Side-chain swaps in a nanobody directed at a Big-1 domain-containing protein

The target is a Big-1 domain-containing protein from Pseudomonadota, and the sequence used may cover only one domain of it.

Target sequence: MAVNYAAALKTARMQAVADAIDAGSGPGTLEIATTGFASVLAILTLADPCGTVSGSVLTLDTTPAIEDSAANATGTAAVARIKDSNGNVIVNNLTVGTSATDIVLTSTSITTGQLVQVTSATFTHAT

Starting nanobody (VHH, 126 residues): EVQLQASGGGLVQAGGSLRLSCAASGRTSDIYKDAWFRQAPGKEREFVTAIIVSSGFASYTDSVKGRFTISRDNAKNTVYLEMNSLKPEDTAVYYCATRDRFSVRGSSDPESYDYWGQGTQVTVSS

Computed backbone of the complex, before any changes:
């Protein structure tokens, strides 16, 4: 049997995640990388506040767009992480894909210099 | 339309303490984050610390961690900076700043802050 947390507590804990991302002087960043963070492909600036918590889900604000105007490297996007404005990793091992992943891109095939833009970004408190 | 009034600066010996205050007036209901910045002569304005109004979650630049503490009295719309173990390198004009709840993308610090106080001088003598 897994431990279950109260719904309001999950909401409060996800709000603390959002606050940690936002705590620095400015916005956090989303880093998109190949498997195992072997190569960082793109670094995208988040909004500040970064998003909205509803229920147990943090949804990042994509209006205005979360994007990198010129990708750092060529590769297949597989994982992502979120850092605060001081470079501290707050959320790690986010999944990346074209659907049904934490971070959704139009395509996971990224080429150096390419515009990389997030379609949606959501992640949920553990059960 | 937020006005910020910073105060509490002065001359202090190295190792001493000061407490800065920044009182906000006007349309304060939308304030999301308060910050302190500082600017030494001939240098760029730099981030010192910030606090999220709703949660009290705070962050600090590395050079002041363990020595400075930001706090906020939400009833008075006033943010404070407790400065301990002051060093000559802390000599600067200290500015308070606020930003609203709404997202602003693409801005770098300090440009992401909407309203600024006039500053208060802190001088630390050796």
């Amino acid at each position: 049997m897994a431990v279950n947390y109260a719904a309001a507590l999950k909401t409060a804990r996800m709000q603390a995640v959002a606050d940690a991302i936002d705590a620095g002087s400015g916005p956090g960043t989303l880093e998109i990388a190949t498997t195992g963070f072997a190569s960082v492909l793109a670094i995208l600036t988040l909004a500040d506040p970064c998003g909205t918590v509803s229920g147990s889900v943090l949804t990042l604000d994509t209006t205005p767009a979360i994007e990198d105007s010129a990708a750092n490297a060529t590769g297949t996007a597989a994982v992502a992480r979120i850092k605060d404005s001081n470079g501290n990793v707050i959320v790690n091992n986010l999944t990346v894909g074209t659907s049904a992943t934490d971070i959704v891109l139009t395509s996971t095939s990224i080429t150096t210099g390419q515009l990389v833009q997030v379609t949606s970004a959501t992640f949920t408190h553990a059960t | 339309e937020v006005q910020l009034q910073a105060s509490g600066g002065g001359l202090v010996q190295a190792g001493g303490s000061l407490r800065l205050s920044c009182a906000a007036s006007g349309r304060t209901s939308d304030i999301y984050k308060d910050a302190w910045f500082r600017q030494a002569p001939g240098k760029e304005r730099e981030f010192v610390t910030a606090i999220i109004v709703s949660s009290g979650f705070a962050s600090y630049t590395d050079s002041v961690k363990g020595r400075f503490t930001i706090s906020r009295d939400n009833a008075k719309n006033t943010v404070y900076l407790e400065m301990n173990s002051l060093k000559p390198e802390d000599t600067a004009v200290y500015y308070c700043a606020t930003r609203d709840r709404f997202s602003v993308r693409g801005s770098s610090d300090p440009e992401s802050y909407d309203y600024w106080g006039q500053g208060t001088q802190v001088t630390v003598s050796s």

The site comprises a helical stretch of the target from Gln15 to Ala23, the following loop from Gly24 to Pro27, and loop segments at Ala47 to Pro49 and Thr63 to Pro64. Nanobody residues are numbered sequentially along the chain. All structures and all changes in binding are computed, and none has been checked by experiment. Each mutant is made from, and compared with, the best design so far, called the template.

Under Arg105→Met in CDR3, interaction with the target is predicted to be disfavoured. The arginine only grazes the target's Leu46, Ala47 and Pro64, and the mutant cannot be placed reliably. Methionine keeps a long side chain but drops the charge, although such faint contacts do little to explain the loss. The starting design remains the template.

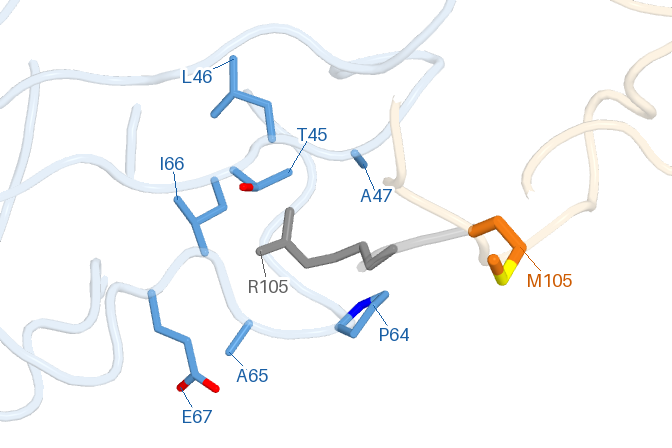
Arg105→Met overlaid on the earlier pose near target Leu46, Ala47 and Pro64, with the old side chain gray, the new one orange and target residues blue. Only one of the repeated predictions is pictured each time, with dashes for its possible hydrogen bonds; the discussion ignores those that don't recur across predictions.

Following Lys33→His in CDR1, the modelled complex is far less stable. The lysine forms a salt bridge with the target's Asp48 and hydrogen bonds to the backbone of Asp22 and Gly24, whereas the mutant has no dependable binding mode. Histidine, shorter and mostly neutral, probably cannot replace an amine that serves both an acid and the neighbouring backbone.

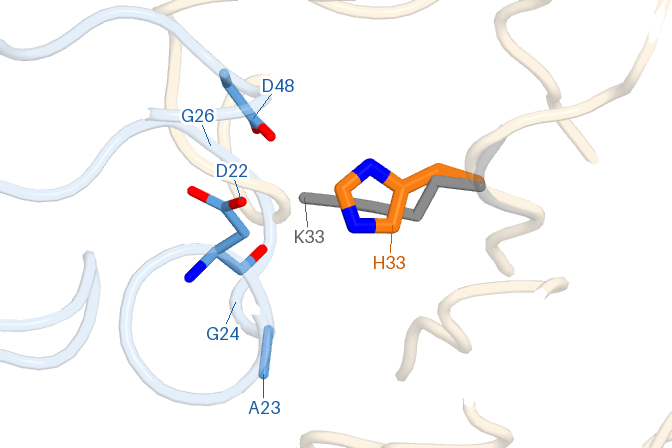
Lys33→His overlaid on the earlier pose beside target Asp22, Gly24 and Asp48.

Predicted affinity improves with Arg101→Leu in CDR3. The arginine merely brushes the target's Pro49, while leucine rests against it. Closer nonpolar contact with the proline ring is the likely benefit in this pose, and the mutant becomes the template.

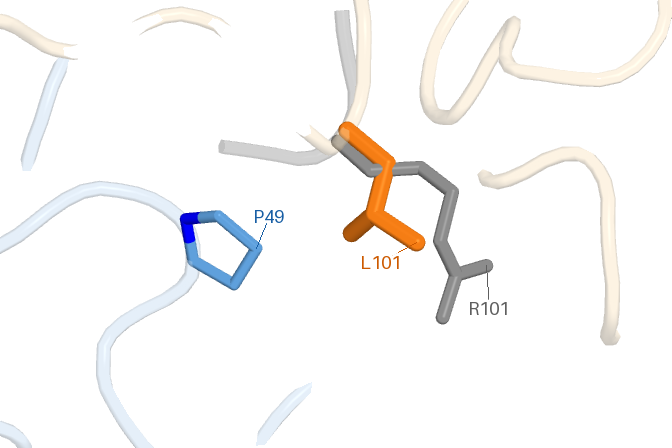
Arg101→Leu beside target Pro49.

For Phe57→Leu, Arg105→Glu and Gly106→Gln together, binding is expected to fall steeply. Phe57 in CDR2 covers the target helix at Asp19, Ala20 and Ala23, while the two CDR3 residues only skim the target's Pro64. The mutant's placement is uncertain. Leucine offers the alanines less surface, glutamate brings negative charge toward an acidic site, and glutamine restricts a flexible backbone, but these effects cannot be separated.

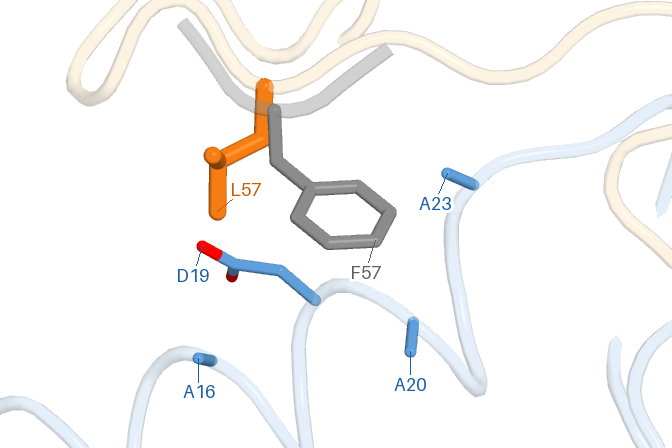
Phe57→Leu overlaid on the earlier pose against target Ala16, Asp19, Ala20 and Ala23.

With Ile52→Leu, Arg105→Pro and Tyr113→Phe, the computed strength of binding shrinks sharply. In the template, Ile52 of CDR2 lies against the target's Asp19 and Ala23, and Arg105 is at the fringe near Pro64. Tyr113 of CDR3 hydrogen bonds to the target's Gly24 backbone and leans on Ser25. No convincing complex emerges for the mutant. The altered branching, the rigid proline and the missing hydroxyl could each contribute.

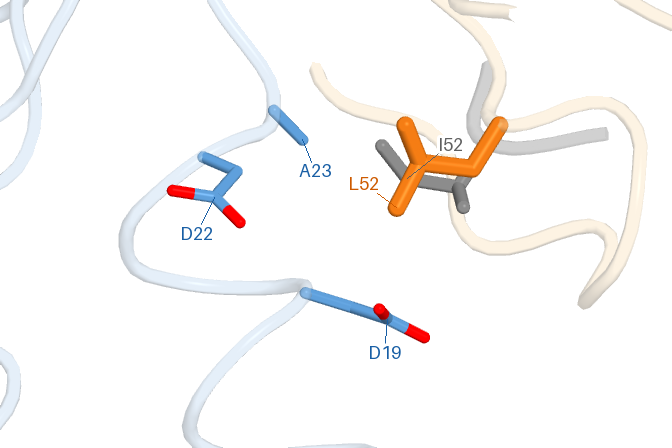
Ile52→Leu overlaid on the earlier pose beside target Asp19, Asp22 and Ala23.

The Ser55→Arg mutant is predicted to bind far less well than the template. This CDR2 serine hydrogen bonds to the target's Asp19, and with arginine the binding mode is unresolved. Arginine can pair with aspartate in principle, but it may be too long for a partner already within reach of serine.

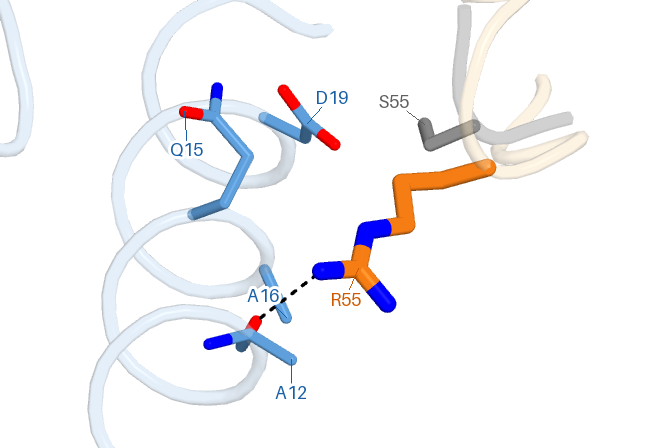
Ser55→Arg beside target Ala12, Gln15, Ala16 and Asp19.

Under Tyr32→Trp in CDR1, the modelled interaction is strongly disfavoured. The tyrosine hydrogen bonds to the target's Asp22 and Asp48 and sits against Asp48 and Pro49, while the mutant finds no secure position. Tryptophan is also aromatic, but its larger ring and differently placed donor probably cannot reproduce this arrangement.

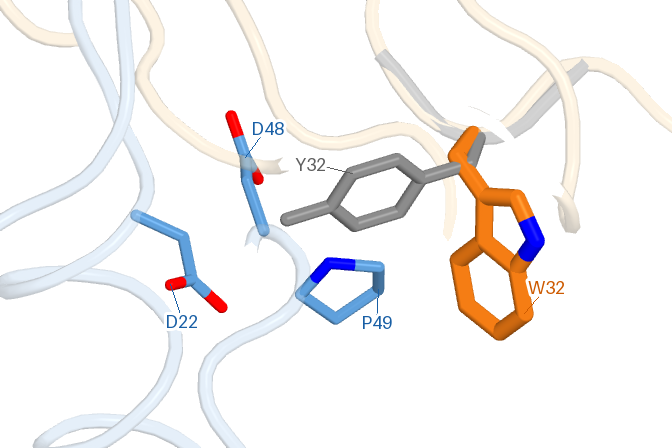
Tyr32→Trp beside target Asp22, Asp48 and Pro49.

Following Ser55→Val, the complex is computed to be much less stable. Valine has no hydroxyl for the serine's hydrogen bond to target Asp19, and the mutant cannot be docked with confidence. Together with the arginine result, this suggests that the position needs a side chain that is both small and polar.

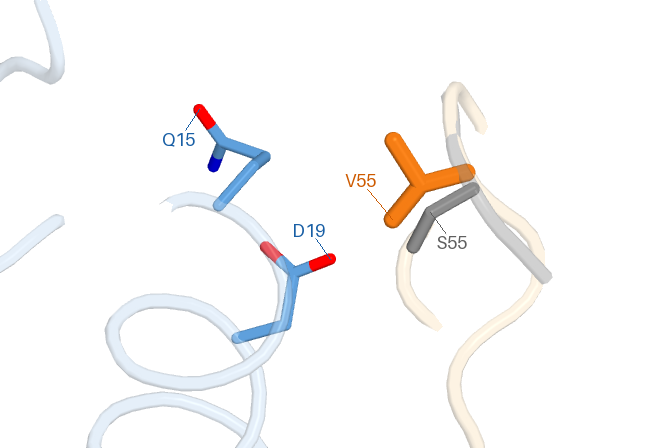
Ser55→Val beside target Gln15 and Asp19.

Predicted affinity is severely compromised by Ser107→Asn in CDR3. The serine makes only a glancing contact with the target's Thr45, yet the mutant lacks a trustworthy placement. That contact does not explain the result, though the larger amide might disturb the shape of CDR3.

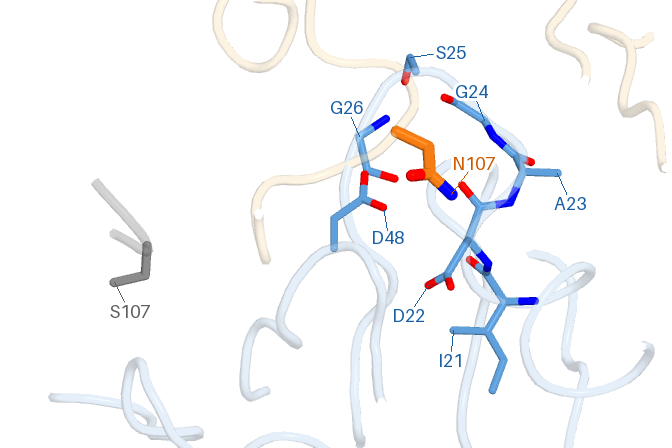
Ser107→Asn overlaid on the earlier pose near target Asp22, Gly24, Ser25 and Asp48.

For Phe57→Leu, Arg99→Trp and Arg105→Tyr combined, binding is expected to drop a long way. The swaps remove the ring covering the target's Asp19, Ala20 and Ala23, a CDR3 arginine that hydrogen bonds to the Asp48 backbone, and the arginine skimming Pro64. The resulting complex is poorly defined. Losing two positive charges near an acidic surface may matter, but no single swap can be held responsible.

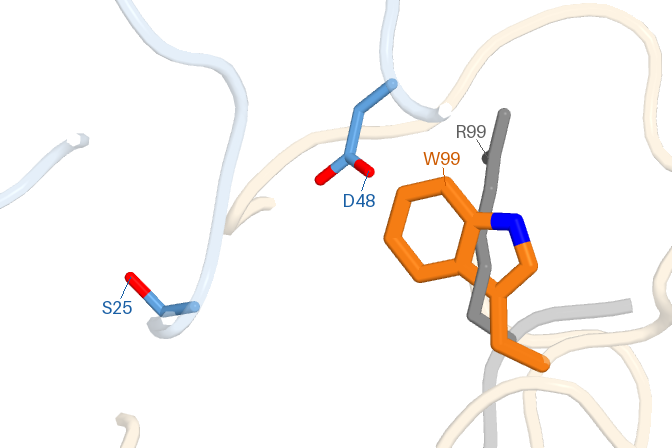
Arg99→Trp beside target Ser25 and Asp48.

With Val104→Thr in CDR3, the predicted strength of binding grows. Neither residue holds a consistent contact with the target in this comparison, so contacts do not account for the gain. Threonine keeps valine's branched shape and adds a hydroxyl, which may suit the loop or its exposure to water. This mutant, retaining Leu101, becomes the template.

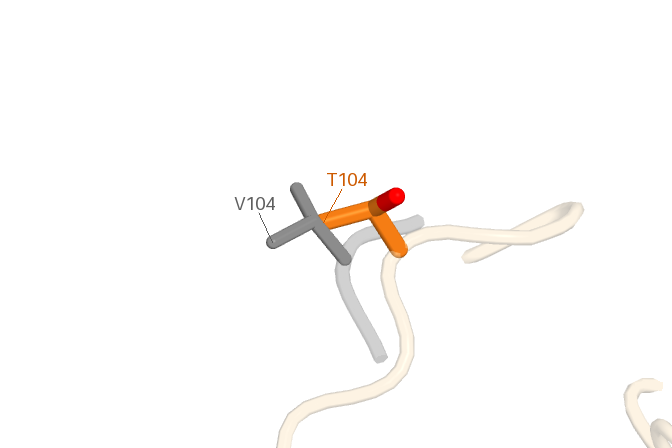
Val104→Thr, with no target residue close enough to be drawn.

The Tyr32→Ile mutant falls far short of the template in modelled binding. Here the tyrosine hydrogen bonds to the target's Asp48 and lies against Asp48 and Pro49, and with isoleucine no clear binding mode remains. Since tryptophan also fares badly, hydrophobic bulk seems insufficient, and the position probably needs both tyrosine's ring and its hydroxyl.

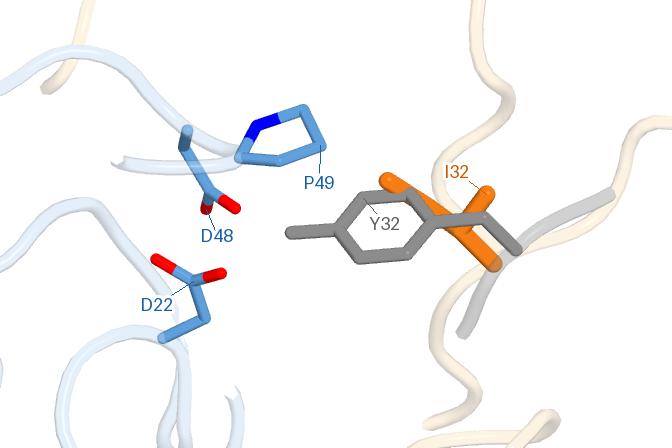
Tyr32→Ile beside target Asp22, Asp48 and Pro49.

Under Ile52→Thr, the interaction is predicted to be heavily disfavoured. The isoleucine nestles against the target's Asp19, Asp22 and Ala23, whereas the mutant's position is in doubt. Threonine preserves the branching but is smaller and more polar, so it probably fills this space against the helix less well.

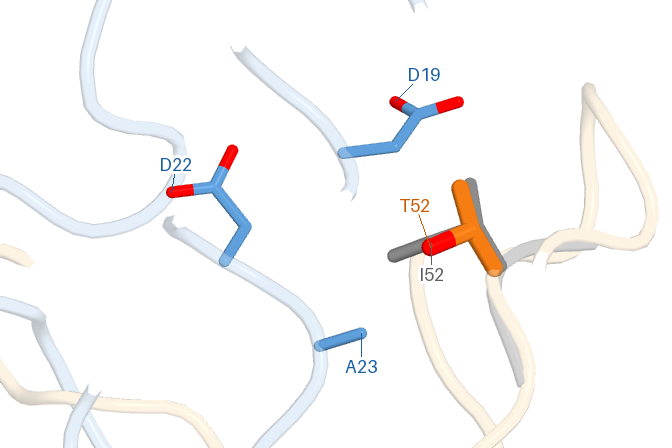
Ile52→Thr overlaid on the earlier pose beside target Asp19, Asp22 and Ala23.

Following Leu101→Arg, Phe102→Ser and Asp114→Gln, all in CDR3, the modelled complex is more stable, and the nanobody shifts on the target. The restored arginine keeps leucine's contact with target Pro49 and adds a salt bridge to Asp19. Positions 102 and 114 have no persistent target contact before or after. The nanobody's Ser54 gains a hydrogen bond to Asp19, and Ser55 now presses against that same acid. Its Ser59 moves its close contact from Ala23 to Gly24, while framework residues Phe37 and Phe47 lose contact with Ser25 and Gly24, respectively.

Arginine at 101 is predicted to do worse than leucine in the earlier setting, so its value probably depends on a pose that lets it reach both Pro49 and Asp19. Removing the negative charge at 114 may also help, but the gain belongs to the three swaps jointly. All three enter the template.

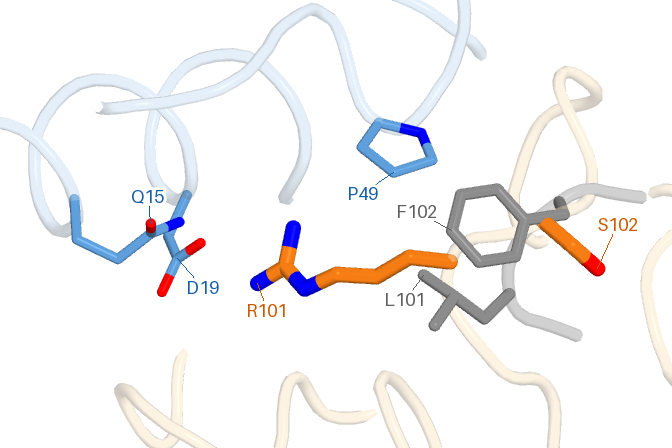
Leu101→Arg and Phe102→Ser near target Gln15, Asp19 and Pro49.

Predicted affinity is greatly reduced by Ser108→Thr in CDR3. The serine fits against the target's Ser25 and hydrogen bonds to its backbone through both main chain and side chain, whereas threonine hardly reaches it. The nanobody's Ser107 also loses its hydrogen bonds to the Gly24 and Ser25 backbone, and Ser59 loses its bond to the Ala23 backbone. The added methyl group probably prevents the close approach that these bonds require.

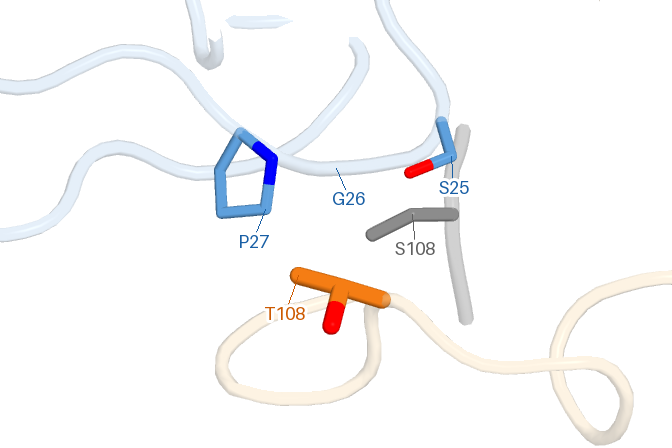
Ser108→Thr near target Ser25, Gly26 and Pro27, with the old binder overlaid on the new pose.

The best design overall is the template carrying Phe102→Ser, Val104→Thr and Asp114→Gln, with position 101 returned to its original arginine. It is predicted to bind far better than the starting nanobody, and its interface is modelled with confidence. In this complex, Thr104 lies against the target's Ala47 and Pro64 and shares a backbone hydrogen bond with Asp48.

Final sequence: EVQLQASGGGLVQAGGSLRLSCAASGRTSDIYKDAWFRQAPGKEREFVTAIIVSSGFASYTDSVKGRFTISRDNAKNTVYLEMNSLKPEDTAVYYCATRDRSSTRGSSDPESYQYWGQGTQVTVSS

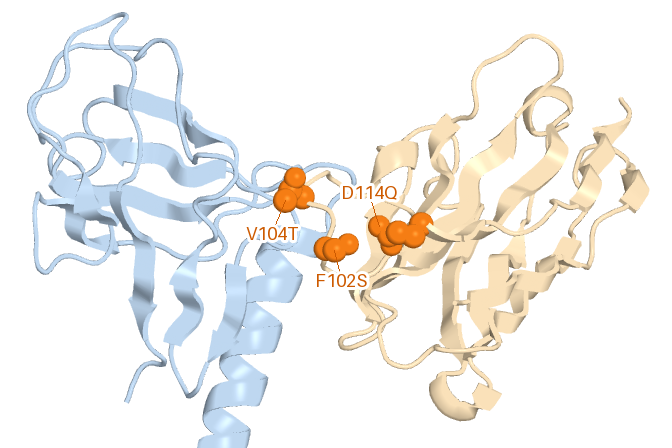
The whole final complex, with the target pale blue, the binder pale orange and side chains that differ from the start shown as orange spheres.

The predictions favor a binder that meets the target's aspartates with well-placed donors and positive charges. The nanobody's Tyr32 hydrogen bonds to Asp22 and Asp48, and Lys33 and Arg99 form salt bridges with Asp48. Target Asp19 takes short hydroxyl side chains at 54 and 55 and, in the final pose, arginine at 101. Nonpolar contact comes from Ile52 and Phe57 on the helix and from Tyr32 and residue 101 on Pro49. The target's backbone from Ala23 to Ser25 suits small serines at 59, 107 and 108.

The same predictions argue against replacing Tyr32 or Lys33, shrinking Ile52, putting a long or nonpolar residue at 55, or enlarging Ser107 or Ser108 even modestly. Arg105 is also best kept despite its marginal contacts, while Phe57, Arg99 and Tyr113 are changed only in combinations, so their individual importance remains uncertain. The room for improvement in these models lies in CDR3, at positions 101 and 104 and possibly 102 and 114.